# Interface changes in a nanobody against bacterial ribonuclease H

The target is a bacterial ribonuclease H: MLHIRAYIDGAAKGNPGYAGAGILLIDEKDNAELMRLSVPLGKQTNNIAEYSALIIALEKSLELGAERIDIFSDSQLLVRQMTGEYKIKNQAIAKIAMKAYNLLARFEKYGFKYIPREQNKIADHLASLAAAAQ

Starting nanobody, numbered sequentially along the chain: QVQLVESGGGLVQAGDSLRLSCAASGLTLSGRNIGWFRQAPGREREFVASILRSGGIIYGTDSVKGRFAISRDNAKNTMYLQMNSLKPEDTAVYYCAASSGTEWNFSYDYWGQGTQVTVSS

The two are predicted to dock like this:
Amino acid sequence: MLHIRAYIDGAAKGNPGYAGAGILLIDEKDNAELMRLSVPLGKQTNNIAEYSALIIALEKSLELGAERIDIFSDSQLLVRQMTGEYKIKNQAIAKIAMKAYNLLARFEKYGFKYIPREQNKIADHLASLAAAAQ
Amino acid sequence: QVQLVESGGGLVQAGDSLRLSCAASGLTLSGRNIGWFRQAPGREREFVASILRSGGIIYGTDSVKGRFAISRDNAKNTMYLQMNSLKPEDTAVYYCAASSGTEWNFSYDYWGQGTQVTVSS
Repeated sequence: MLHIRAYIDGAAKGNPGYAGAGILLIDEKDNAELMRLSVPLGKQTNNIAEYSALIIALEKSLELGAERIDIFSDSQLLVRQMTGEYKIKNQAIAKIAMKAYNLLARFEKYGFKYIPREQNKIADHLASLAAAAQ
Repeated sequence: QVQLVESGGGLVQAGDSLRLSCAASGLTLSGRNIGWFRQAPGREREFVASILRSGGIIYGTDSVKGRFAISRDNAKNTMYLQMNSLKPEDTAVYYCAASSGTEWNFSYDYWGQGTQVTVSS
């Protein structure tokens, strides 16, 4: 019964600008690090980078066999949009959210939690590294 | 005791319409994320449509968006899925679901037993 805590962040040098996704996957049972990823995204807006990190985290967690996932993000917009508190009006983001909901449907349980940036340092660093390496 | 009960499934021909209903007891659907999911044998569970607590509607694919409509009747505490122009690919067990209605976690904690929809060519 694999339960993952997924820390995600997107970074862009400019909006739009060269962007990166940072992902850290932790096993909830023993707090062990399962994976960290720094993924270049090309030129993207900040918000697209954030959502791209979400998709990568969901896909990788499913590949690892996770049955539960909790997503931690320092983007209040992403968290509130994905939990249904805010409407998604941007069509590009809506398309990514559609994909995210399909991936989420494959988990038994999932949740989203806002965390302050200072509590998301590893994912932030990974995203910044990918953005800078382009 | 929370219960979600689907009805309205069945065997139909391609091109037909069906309306699925999901009656809720023990919880109130308003103020929650509510939705429909489906699963065909040997396939992963697929998101079909949701009404978010914000009132926004999300569909799982563009094909579904053009053919299916999710709705809610708060007075009857019931949600619906109108399915038009059905295709054999829509064959699946359809489940309704509701979130716990709490906090920023929005796992779908309540699920119906499912209703079979079979679309023959």

All structures and changes in binding are predictions, not measurements.

## Isoleucine 58 to histidine, serine 107 to tyrosine

The binder's Ile58 (CDR2) rests against target Tyr101, while Ser107 (CDR3) touches target Lys109 and forms a backbone hydrogen bond with Tyr110. The variant should bind about as well as the starting design, which is retained. His58 adds target Ile88, and Tyr107 hydrogen-bonds to target Asp70 but loses the backbone bond, so gains and losses may cancel.

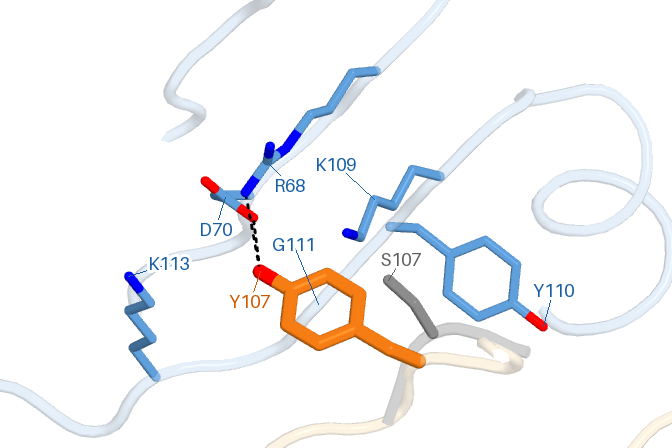
Serine 107 to tyrosine near target Asp70, Lys109 and Tyr110, with the old side chain gray, the new one orange and target residues blue. Throughout, dashed lines are the polar contacts of just the one model drawn; the description keeps to bonds found in a majority of the models.

## Tyrosine 59 to arginine, aspartate 109 to asparagine

The binder's Tyr59 (CDR2) grazes target Met98, and its Asp109 (CDR3) forms a salt bridge with target Lys109. The predicted result is much weaker binding, and the pair is dropped. No reliable pose emerges. Losing the charge opposite the lysine is a plausible cause, though Arg59 may contribute.

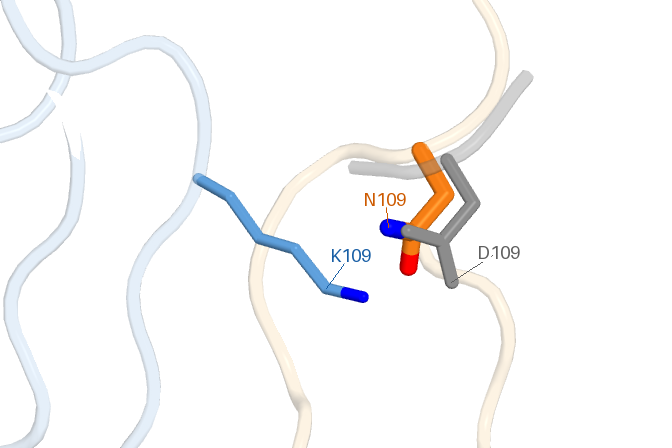
Aspartate 109 to asparagine beside target Lys109.

## Leucine 52 to tyrosine, serine 107 to alanine

The binder's Leu52 (CDR2) lies against Gly84 in a target loop, and Ser107 pairs with the target strand at Tyr110. These changes sharply reduce predicted binding and are not kept. The complex cannot be modelled with confidence, so contacts offer no explanation.

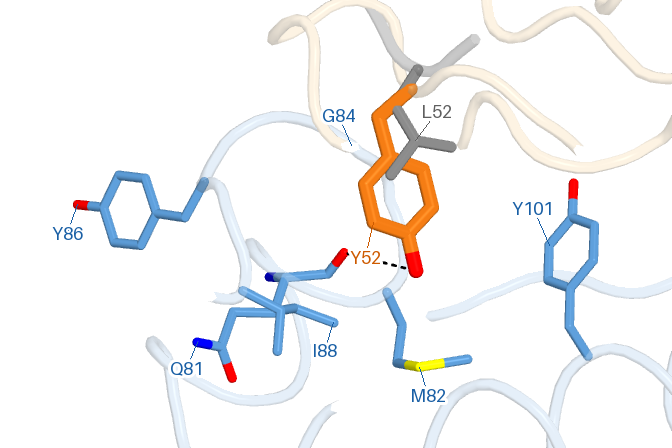
Leucine 52 to tyrosine near target Gly84 and Tyr101.

## Leucine 52 to serine, tyrosine 108 to methionine

Binder Leu52 covers target Gly84, and Tyr108 (CDR3) only brushes target Tyr110. In this binder, the pair lowers predicted binding and is discarded. Ser52 hydrogen-bonds to the Gly84 backbone, but Met108 finds no stable partner. The new bond may not repay the lost hydrophobic surface.

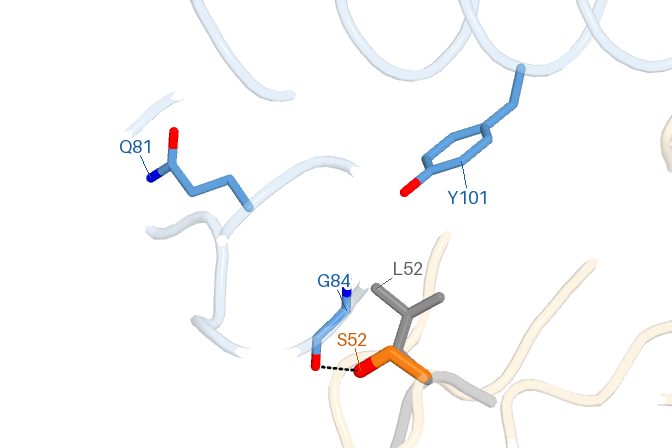
Leucine 52 to serine near target Gly84 and Tyr101.

## Phenylalanine 106 to serine

The binder's Phe106 (CDR3) sits against target Met82, Thr83 and Tyr110. This change is predicted to help binding, and the variant becomes the best design so far. Ser106 gives up Met82 and Thr83 but forms a backbone hydrogen bond with Tyr110. A smaller side chain probably lets CDR3 settle against the target strand.

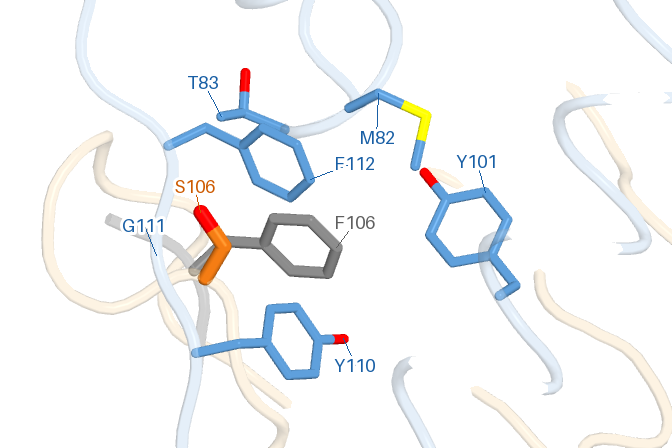
Phenylalanine 106 to serine near target Met82, Thr83 and Tyr110.

## Leucine 52 to lysine, serine 106 to threonine

Binder Leu52 touches target Gly84, and Ser106 bonds to the backbone of target Tyr110. With both changes, predicted binding holds steady, and neither is adopted. Lys52 extends to target Tyr101, while Thr106 keeps the backbone bond and touches target Thr83. Threonine seems small enough to preserve the strand pairing.

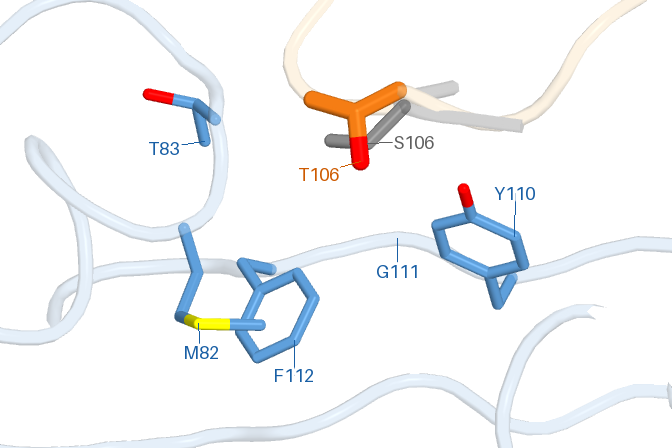
Serine 106 to threonine near target Thr83 and Tyr110.

## Leucine 52 to phenylalanine, glycine 56 to asparagine

In CDR2, Leu52 contacts target Gly84, and Gly56 scarcely reaches target Lys87. The variant should bind more tightly than the best design so far, and replaces it. Phe52 spans target Gly84 and Tyr101, and Asn56 lies against Lys87. A flat ring plausibly suits the exposed glycine and neighboring tyrosine, but either change could supply the gain.

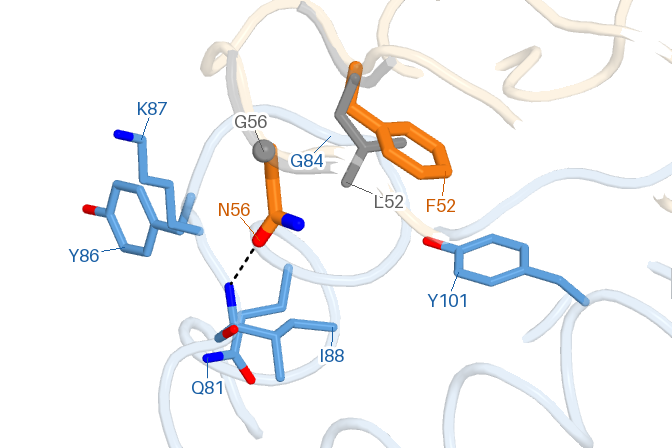
Leucine 52 to phenylalanine and glycine 56 to asparagine near target Gly84, Lys87 and Tyr101.

## Serine 54 to glycine

The binder's Ser54 (CDR2) hydrogen-bonds to target Gly84 through both backbone and side chain, and touches Glu85 and Tyr86. The prediction is weaker binding, so serine stays. Gly54 makes no lasting contact, although binder Asn56 picks up bonds to the target loop's backbone. The loss probably reflects the missing hydroxyl or a more flexible CDR2.

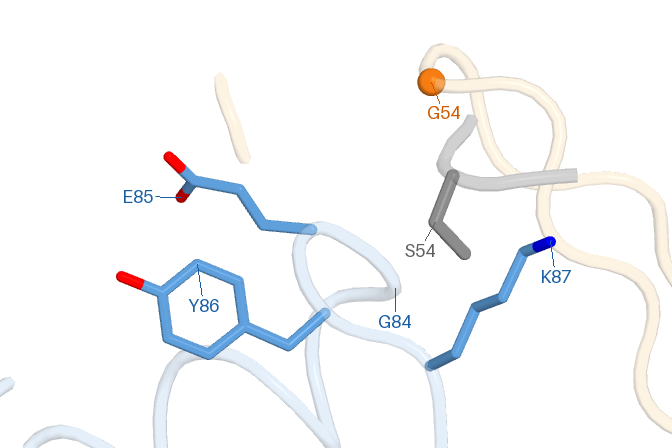
Serine 54 to glycine beside target Gly84, Glu85 and Tyr86.

## Phenylalanine 52 to lysine, serine 107 to tyrosine

Binder Phe52 bridges target Gly84 and Tyr101, while Ser107 touches target Lys109 and hydrogen-bonds to the Tyr110 backbone. The pair greatly reduces predicted binding and is rejected. Lys52 keeps the ring's partners, and Tyr107 again trades bonding with Tyr110 for target Asp70. Both appeared earlier in neutral variants, so the cost may come from displacing phenylalanine or disturbing the strand pairing around Ser106.

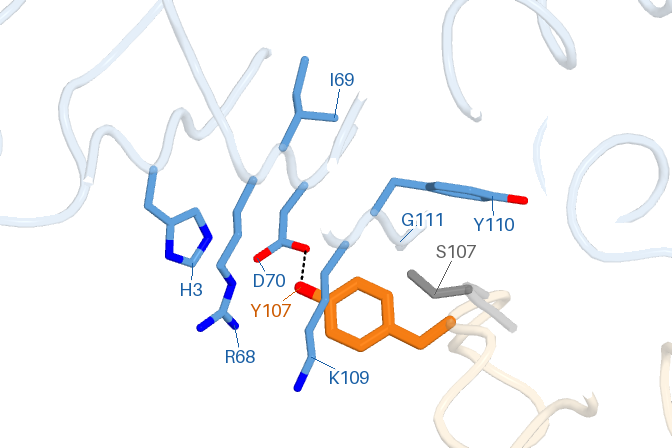
Serine 107 to tyrosine near target Asp70, Lys109 and Tyr110.

## Asparagine 56 to isoleucine, glutamate 103 to glutamine

Binder Asn56 rests on target Lys87, and Glu103 (CDR3) skims target Thr83 and Phe112. In this binder, the pair leaves predicted binding about the same and is not carried forward. Ile56 adds target Tyr86, Gln103 stays peripheral, and binder Asn33 and Ser54 lose hydrogen bonds to the target backbone. Extra packing may offset those losses.

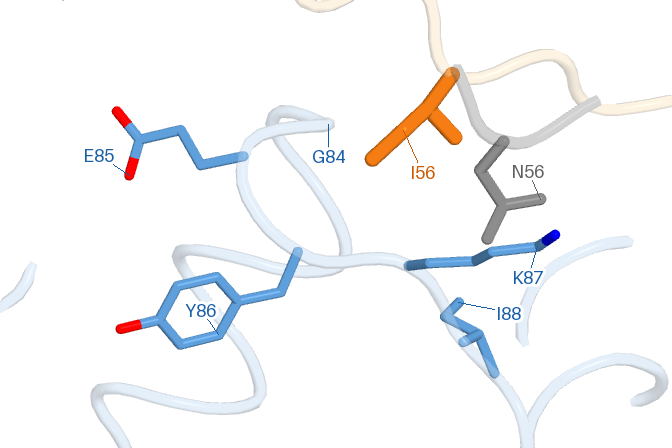
Asparagine 56 to isoleucine beside target Tyr86 and Lys87.

## Isoleucine 58 to alanine, serine 107 to glycine

Binder Ile58 contacts target Tyr101, and Ser107 lies along target Lys109 and Tyr110, bonding to the latter's backbone. These changes are expected to help binding, giving a new best design so far. Ala58 still touches Tyr101, and Gly107 keeps the bond between backbones. Binder Phe52, Asn56 and Asp62 gain contacts with target Thr83, Gly84 and Met98, respectively, while Asn33 and Ser54 lose hydrogen bonds. Less bulk may let the binder reseat, though the two changes cannot be separated.

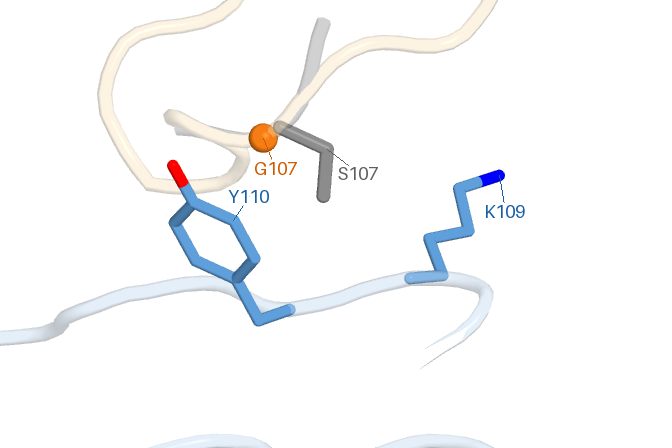
Serine 107 to glycine beside target Lys109 and Tyr110.

## Asparagine 33 to glycine, asparagine 105 to glycine

Binder Asn33 (CDR1) now has no consistent target contact, and Asn105 (CDR3) only grazes the strand from target Lys109 to Gly111. With both changes, predicted binding weakens greatly, and the asparagines stay. Neither glycine engages the target appreciably, so contacts do not explain the loss. The asparagines may help shape the binder's loops.

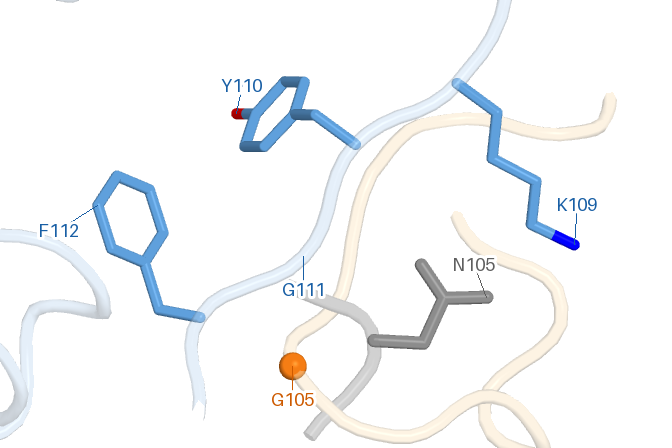
Asparagine 105 to glycine near target Lys109, Tyr110, Gly111 and Phe112.

## Phenylalanine 52 to glycine, tyrosine 59 to valine

Binder Phe52 now covers target Thr83, Gly84 and Tyr101, while Tyr59 lightly touches target Met98. The variant should bind far less tightly than the best design so far and is set aside. It yields no dependable pose. Removing the ring probably leaves a gap, although Tyr59 may also support CDR2.

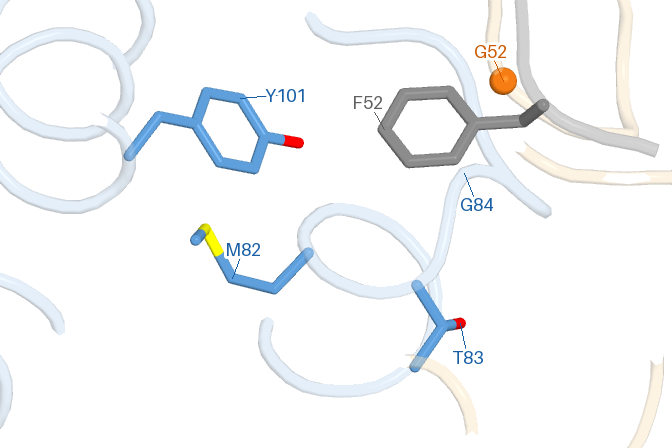
Phenylalanine 52 to glycine near target Thr83, Gly84 and Tyr101.

## Phenylalanine 52 to leucine, aspartate 109 to isoleucine

Binder Phe52 spans the target's Gly84 loop and Tyr101 helix, and Asp109 pairs with target Lys109. The predicted result is much weaker binding, so both are retained. Leu52 reaches only Gly84, Ile109 has no stable partner, and binder Asp62 loses its salt bridge to target Lys95. Reduced packing and lost charge pairing could both contribute.

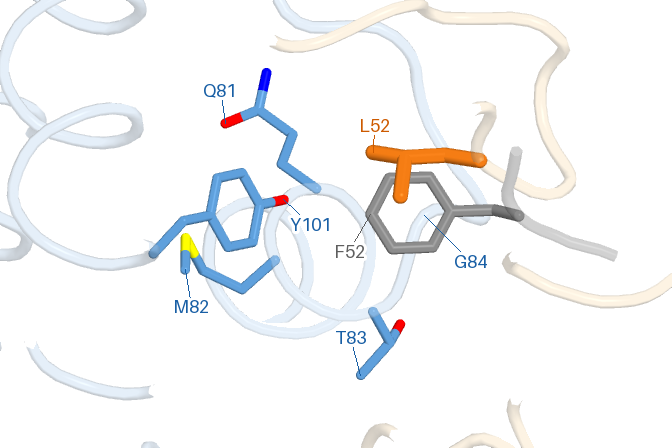
Phenylalanine 52 to leucine near target Thr83, Gly84 and Tyr101.

## Serine 54 to threonine, asparagine 56 to tryptophan

Binder Ser54 and Asn56 both hydrogen-bond to the backbone of target Gly84, and Asn56 also touches Lys87. The pair cuts predicted binding sharply and is not kept. Thr54 preserves its bond, whereas Trp56 loses the Gly84 bond and lies against target Lys87, Ile88 and Tyr101. The pose shifts, and binder Asp62 leaves target Lys95 and Met98, possibly because the bulky indole displaces the binder.

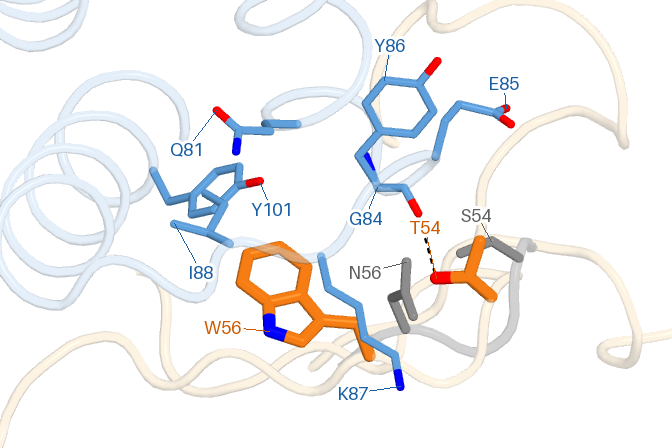
Asparagine 56 to tryptophan and serine 54 to threonine near target Gly84, Lys87, Ile88 and Tyr101.

## Final design

The best design overall carries Phe52, Asn56, Ala58, Ser106 and Gly107. It has a confidently modelled interface and is predicted to bind far better than the starting nanobody.

Final sequence: QVQLVESGGGLVQAGDSLRLSCAASGLTLSGRNIGWFRQAPGREREFVASIFRSGNIAYGTDSVKGRFAISRDNAKNTMYLQMNSLKPEDTAVYYCAASSGTEWNSGYDYWGQGTQVTVSS

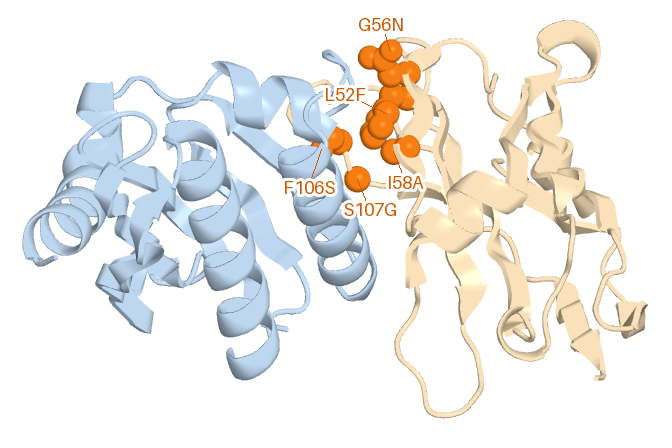
The final complex, with the target pale blue, the binder pale orange and side chains that differ from the start as orange spheres.

## What the predictions favor

Around target Thr83, Gly84 and Tyr101, the predictions favor phenylalanine at binder position 52, although that position is never changed alone. Small polar residues, Ser54 and Asn56, bond to the Gly84 backbone, and alanine suffices at 58. Along the target strand, they favor small residues at binder 106 and 107 that allow backbone pairing with Tyr110, and an acidic residue at 109 facing target Lys109.

The unchanged framework also carries the modelled interface. Binder Phe37 and Phe47 provide aromatic packing against target Ala105, Tyr101 and Asn102, while Glu44 and Asp62 form salt bridges with target Arg106 and Lys95.

The clearest things to avoid, each isolated by a single change, are phenylalanine at binder 106 and glycine at 54. Paired changes also argue against tryptophan at 56, very small residues at 52, loss of the charge at 109, and replacing Tyr59 or both Asn33 and Asn105, despite how little these last residues touch the target.